# Fitting a minibinder to an amidase

An asparagine in a loop of our target, N-acetylmuramoyl-L-alanine amidase, meets both the first helix and the tail of a 72-residue, three-helix minibinder. Let's explore the site around it.

Here is the target: MNKPTYIIIHCSATREDKDFTEKQIDDSHVTRGFGKWGYHYYIRKDGRVIPMRAENEVGAHDNFIVPGTNTSYNRCSIGICYEGGLDKNGKAKDTRTDAQKKAMRELVQDICHRHDIIDILGHRDTSPDKNGNGIVEKCEWMKECPCFDVKSEFTSFLPPVIVRP

And here is the starting binder: SRERRMREYDRRIEYLHNEFIEAQRRRESGQISMEEFRREFDRIEREMERVIRRYIPEMDEPEVYMLLDQFM

Predicted starting complex, target first:
Amino acid sequence: MNKPTYIIIHCSATREDKDFTEKQIDDSHVTRGFGKWGYHYYIRKDGRVIPMRAENEVGAHDNFIVPGTNTSYNRCSIGICYEGGLDKNGKAKDTRTDAQKKAMRELVQDICHRHDIIDILGHRDTSPDKNGNGIVEKCEWMKECPCFDVKSEFTSFLPPVIVRP
Amino acid sequence: SRERRMREYDRRIEYLHNEFIEAQRRRESGQISMEEFRREFDRIEREMERVIRRYIPEMDEPEVYMLLDQFM
């Protein structure tokens, strides 16, 4: 059972001028015998939010370990994937449409109201912290996912950190 | 058979997935450096991609990205 305390944002790593529909994902080799769609939500370029896994179902979108635990993010997070992440030439870009940005903000806010979320991260933020500065290096395709600064954009959605004396 | 081929695929992916989990555990405990972990991560990722393409040669880039997210 998934116990959500994180939100992890991904992109589909598809070009902004191409569609990657939920039907194409369902028809893909991943769903036809190699696995189930690993994210909980998929945000289309028109802003539609497609639920793909129940929130209490363990995800399959991020196997990095939560620092200081033996638990992967898959067992304690909601995975949100937006359609896009590459420009027309295949270069990393925040390709989110205005509709996607609006839908993502609303979805994240709704999840934070329903769960005790302690952090909202981009996929690129979940690997082990290099040099203790909160920035981590990943392989080529994971270094940019989700192709925008999730932590900066969503810090205000989290409760203030309360430090006890 | 297709069933035997998919069982071989599952075994290879599971092995690499377990290597990834173990590499993370070693990094978190300080048994390996961040640079050693990065080399292991890159190796495991490339081997997973090779296995995916070997057993499912028709898969395109977005599908490979989805599977790598699923396994790593």

Every structure and outcome here is a model's prediction, plausible but untested by experiment. Each candidate makes swaps in the current lead, our best binder so far; the residues they touch are always the target's.

## Around the asparagine loop

We begin with R2Y+H17E in helix 1. R2 has no steady contact, and H17 just grazes target N63. This variant is predicted to bind more avidly than the start, and it becomes the current lead. E17 hydrogen-bonds to N63, while Y2 brushes target G33 and F34. The new bond may help, but the whole binder also shifts, so neither swap gets sole credit.

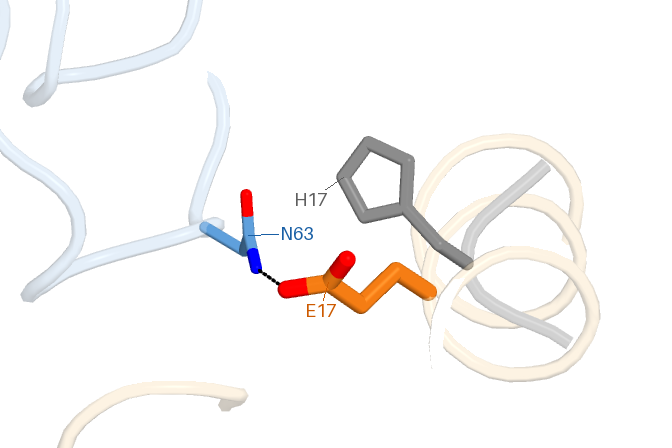
H17E beside target N63, with the old side chain gray, the new one orange and the target blue. In every panel, a dashed line is a polar contact in that particular model; the text follows the consensus of the predictions, so the two can differ.

Next comes F20M+D69Y. Binder F20 rests on target N63 and F64; D69 hydrogen-bonds to H10, Y39 and H123 and pairs with K143. With these swaps, the binder is predicted to end up binding far worse. The model cannot place it reliably, so we have no new contacts to read. Perhaps tyrosine is too bulky for aspartate's polar pocket.

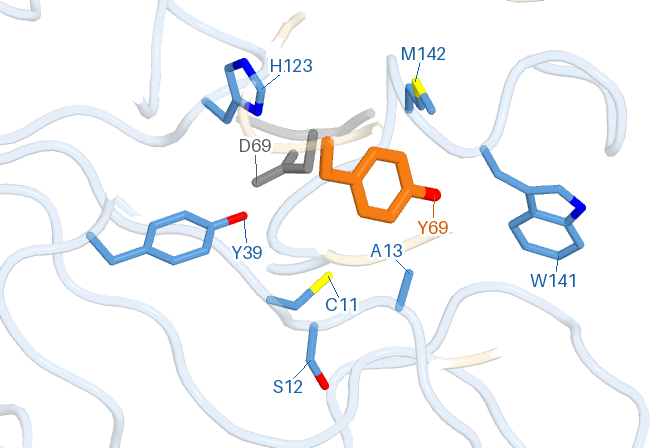
D69Y with target Y39, H123 and W141.

## Helix 3 and its surroundings

In I56F+P62D, loop residue I56 lies against target H29 and F34, and helix 3's P62 against T14 and F20. Once both swaps are introduced, the modelled binder is neither tighter nor weaker, so the lead stays. F56 loses its contacts, while D62 forms salt bridges with K18 and K138. Loss and gain may cancel.

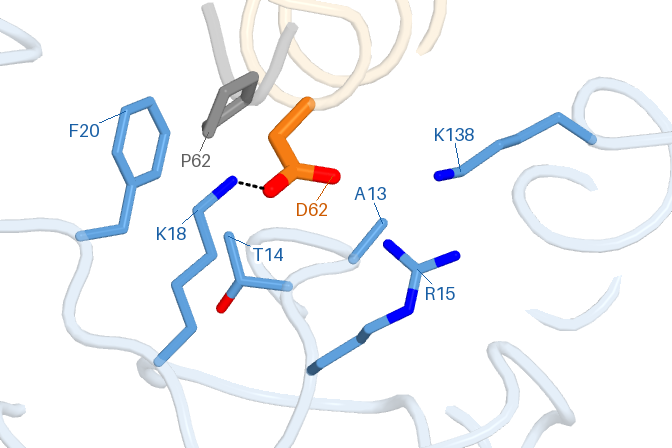
P62D with target T14, K18, F20 and K138.

Now take R27L+E63A. R27, in helix 1, has no steady partner; E63 sits against target F20 and S28. This variant is expected to bind more avidly than the current lead, and we carry both swaps forward. L27 settles on target P128, while A63 only skims its neighbours. Leucine against a proline ring plausibly adds useful nonpolar contact, and alanine may avoid partly burying a charge.

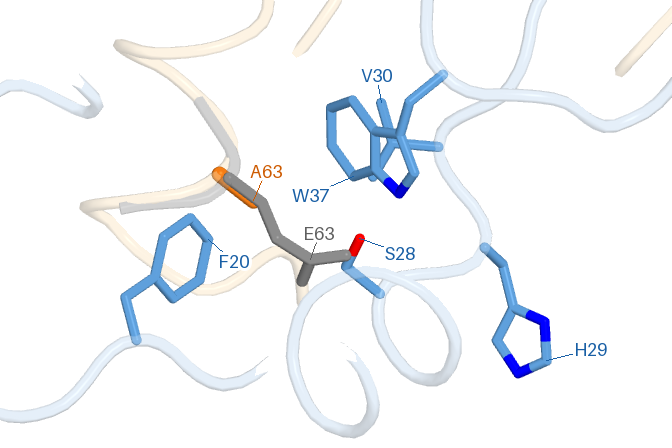
E63A with target F20, S28 and W37.

Consider F20L+D69T, replacing the ring on target N63 and F64 and the carboxylate bonded to H10, Y39 and H123. Here the binder ends up binding worse in the prediction. L20 hardly reaches N63, and T69 trades those bonds for contact with C145 and a backbone bond to K143. Either loss could be responsible.

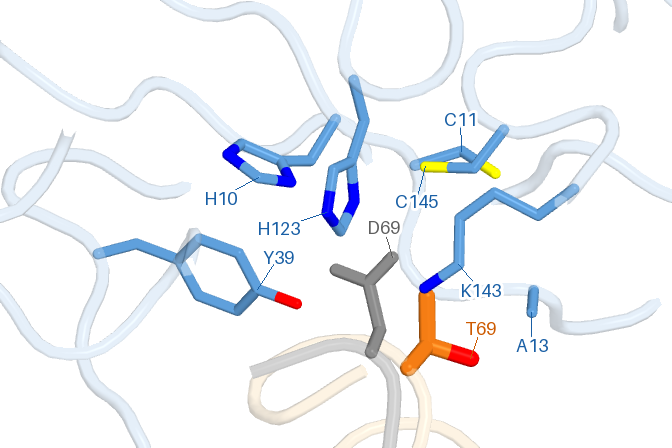
D69T with target H10, Y39, H123, K143 and C145.

D69N+F71L changes that same aspartate along with F71, which leans on target R32 and bonds to N63 through its backbone. With both in place, we expect a weaker binder. L71 keeps the backbone bond but leaves R32; N69 turns to C11, K143 and C145. Asparagine is about aspartate's size, so the original bonds may depend on charge.

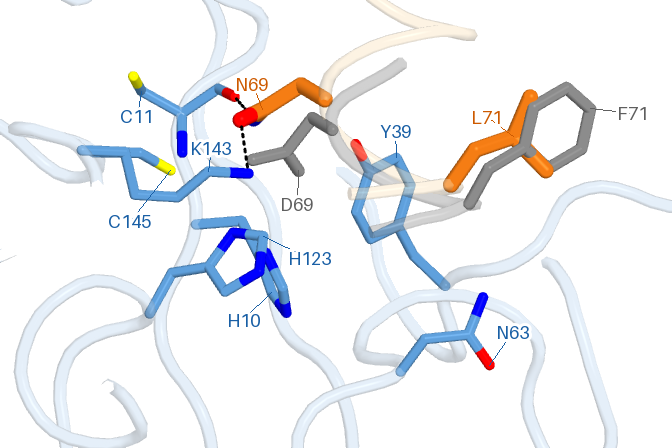
D69N+F71L with target H10, Y39, N63, H123 and K143.

## Along target R32 and W37

Our next candidate is E17S+Q70F. E17 pairs with target R32 and bonds to N63. Q70 nestles against W37, Y39 and H61, hydrogen-bonding to the backbone of G38. This variant is predicted to bind far less avidly than the current lead. S17 holds nothing steadily. F70 finds plenty of company, including V30, F34 and W37, but that packing apparently cannot replace the lost polar bonds.

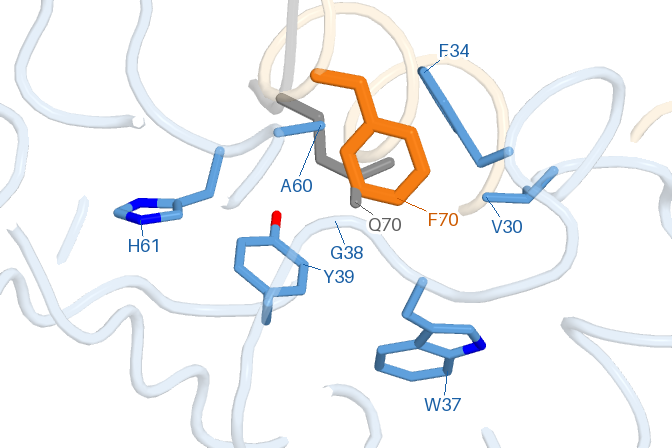
Q70F with target V30, F34, W37 and G38.

What about E17N+Q70H, starting from the same contacts? The binder is computed to end up binding far worse. N17 keeps the N63 bond without the salt bridge, and H70 moves to F34 and A60. Both candidates lose the G38 bond, which suggests that glutamine's geometry matters, although both also remove E17's charge.

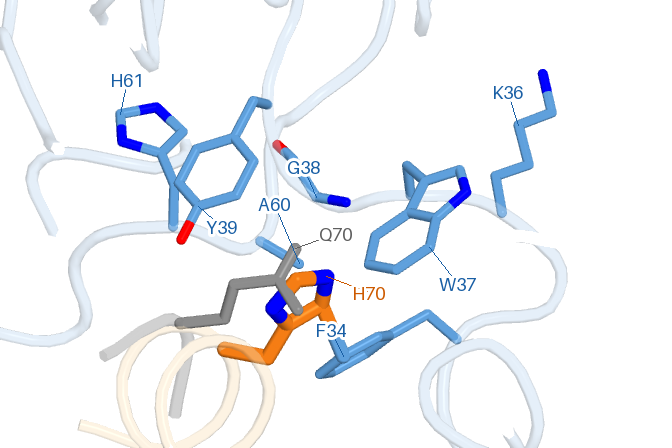
Q70H with target F34, G38, Y39 and A60.

In A63M+F71R, the alanine only skims target F20 and S28, and the phenylalanine lies on R32. Once these swaps go in, predicted binding weakens. M63 gains packing against F20, S28 and W37, but R71 keeps only its backbone bond, and binder E17 loses its salt bridge. An arginine near target R32 may well be repelled.

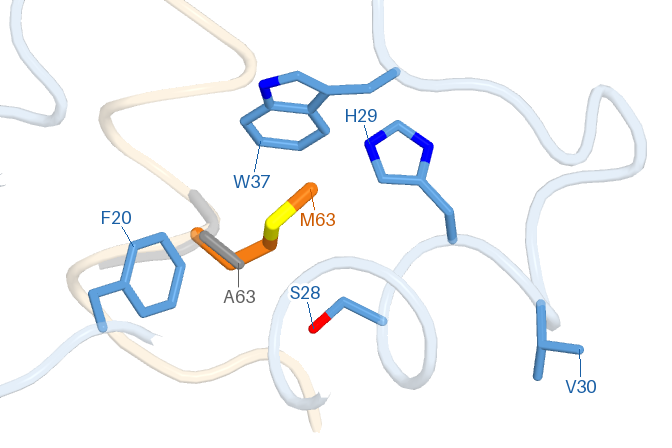
A63M with target F20, S28 and W37.

I13V+F71E changes two side chains that both rest on target R32. The variant is expected to bind less avidly than the current lead. Neither replacement holds R32, and E71 forms no salt bridge despite its opposite charge. Arginine offers a flat head and a carbon stem to pack against, and that may be what counts here.

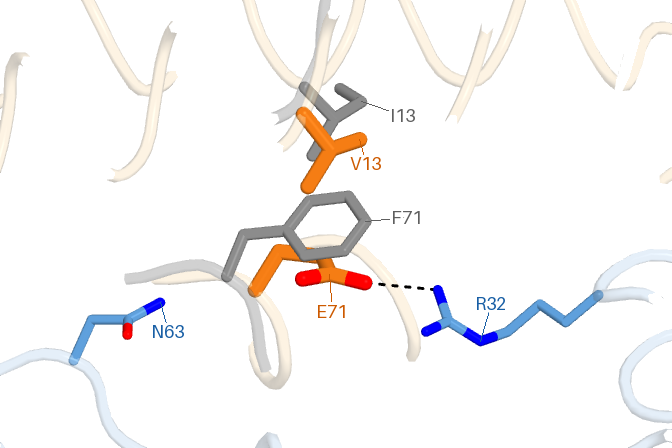
I13V+F71E with target R32 and N63.

## Around target F64 and across helix 3

Now F20S+M66W. Binder F20 covers target N63 and F64, while M66 fits among target S12, F20, I25, W37 and Y39. As for this pair, the modelled binder ends up binding worse. W66 keeps those neighbours and adds V30, but S20 loses contact. The missing ring is the simplest explanation, though tryptophan could also crowd its pocket.

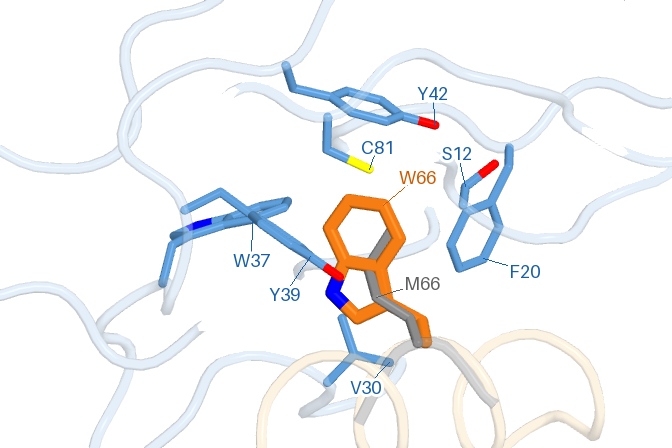
M66W with target F20, V30, W37 and Y39.

In Q24F+F37Y, binder Q24 bonds to the backbone of target N63 and I65 while touching F64; helix 2's F37 lies on P128 and M142. With both introduced, the binder is expected to become weaker. Y37 keeps the same partners. F24 touches I65 and P128 but cannot make glutamine's hydrogen bonds, which is probably the cost.

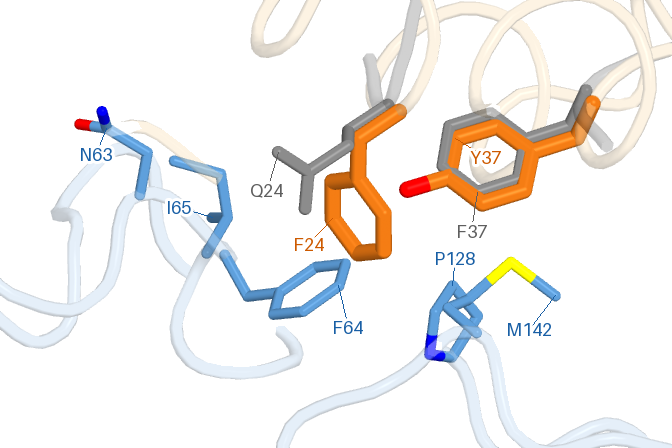
Q24F+F37Y with target N63, I65, P128 and M142.

D69N+F71Q revisits the aspartate held by target H10, Y39 and H123, and the ring on R32. This variant is predicted to bind less avidly than the current lead. N69 again shifts toward K143 and C145, and Q71 leaves R32. Every replacement at 71 keeps the backbone bond, so that bond alone seems insufficient to offset the losses.

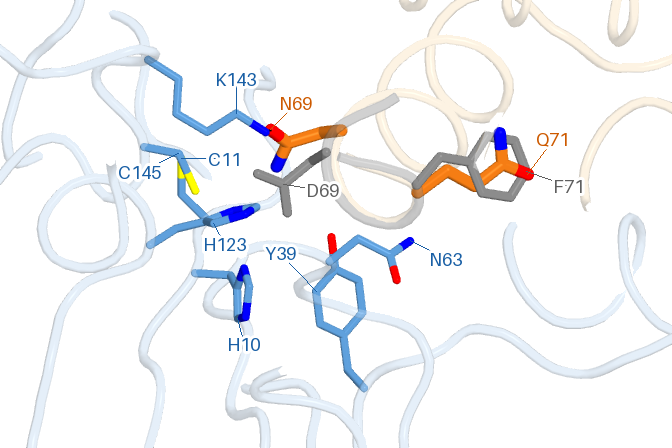
D69N+F71Q with target N63, H123, K143 and C145.

Then we have Q24M+L67E. Binder Q24 grips the backbone of target N63 and I65, while L67 grazes W37. The prediction has this binder ending up far worse at binding. M24 retains packing without the hydrogen bonds, and E67 pairs with target R32 as binder E17 lets go of it. The new salt bridge apparently cannot make up for the lost backbone bonds.

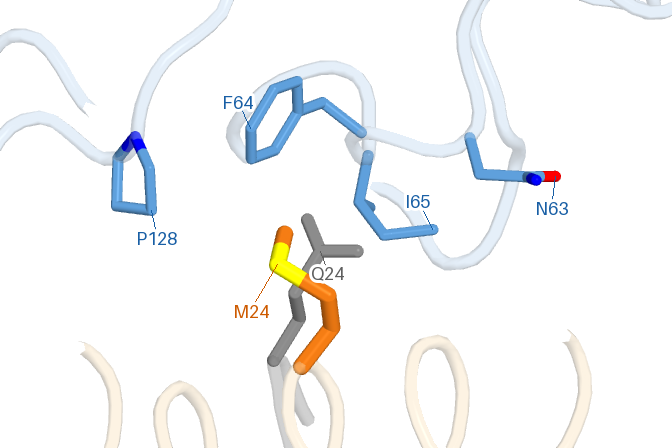
Q24M with target N63, F64 and I65.

## Along helix 1 and out to the tail

Take D10Q+E28Y. D10 forms a salt bridge with target R32, and E28 bonds to the backbone of G68. Once these swaps are introduced, the binder is predicted to become tighter, and we keep both. Q10 lies against F34; Y28 rests on P128 and bonds to the backbone of D129. Tyrosine may suit this loop by offering both a ring and a hydroxyl. Binder E17 also loses its R32 salt bridge, so that pairing appears dispensable.

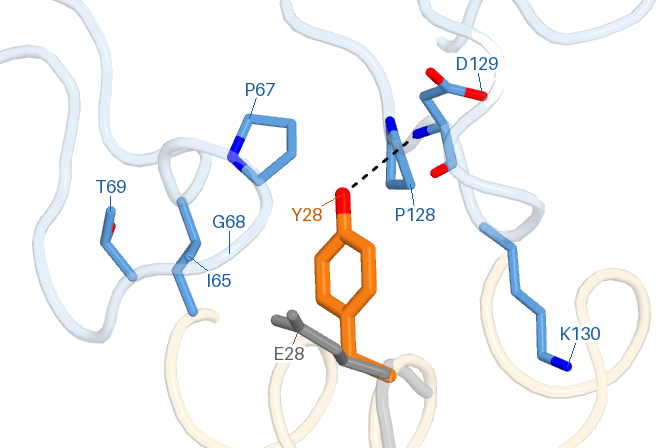
E28Y with target G68, P128 and D129.

In I21L+I32M, I21 touches target N63 and I65, while loop residue I32 has no steady partner. The variant is expected to bind about as well as the current lead, which stays. L21 keeps only I65, and M32 remains unengaged. Position 21 seems to tolerate this modest change of shape.

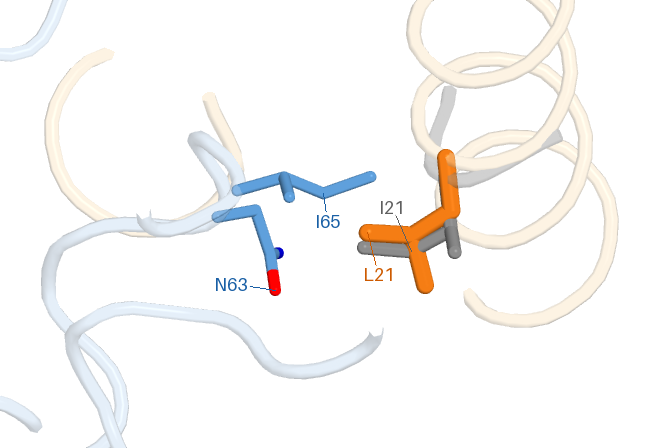
I21L with target N63 and I65.

Now consider Q10Y+M72Y. Q10 sits on target F34, and M72 bonds backbone to backbone with N63. With this pair, the binder is computed to end up binding far worse. Y10 adds bonds to the backbone of V30, F34 and G35, and Y72 adds contacts with F64 and H123. Binder E17 and I21 both lose N63, but the contacts do not readily explain so large a drop.

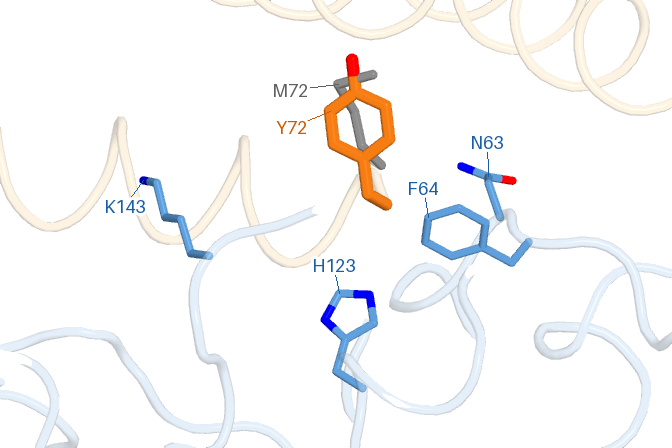
M72Y with target N63, F64 and H123.

## The whole interface

The best design combines R2Y+H17E, R27L+E63A and D10Q+E28Y, and it is predicted to bind far better than the start.

Its sequence is: SYERRMREYQRRIEYLENEFIEAQRRLYSGQISMEEFRREFDRIEREMERVIRRYIPEMDEPAVYMLLDQFM

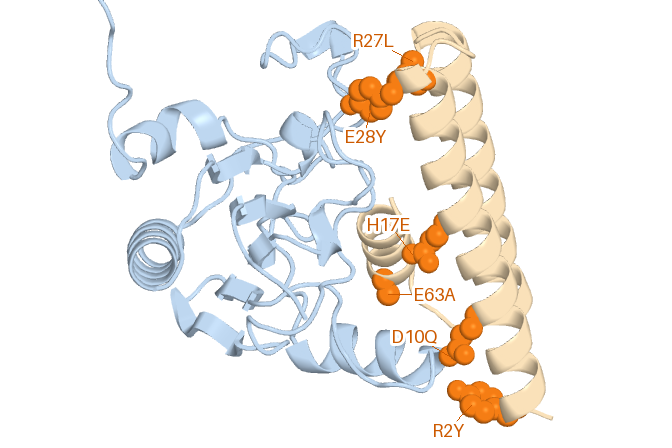
The final complex, with the target pale blue, the binder pale orange and side chains that differ from the start as orange spheres.

So what does this target want? Because the swaps come in pairs, each single-position preference is an inference. Against the target's N63 to I65 loop, the predictions favor binder glutamate at 17, phenylalanine at 20, an aliphatic side chain at 21 and glutamine at 24, with backbone bonds from 71 and 72. Around target P128 and M142, they favor a nonpolar cover: binder L27 and Y28 alongside the retained F37 and F41. Binder Q10 meets target F34.

On helix 3, they favor a small residue at 63, hydrophobic packing at 66, aspartate at 69, glutamine at 70 and phenylalanine at 71. They argue against trading the hydrogen bonds of 24, 69 or 70 for bulk, assuming that similar polar residues will serve at 69 and 70, or placing tyrosines at both 10 and 72.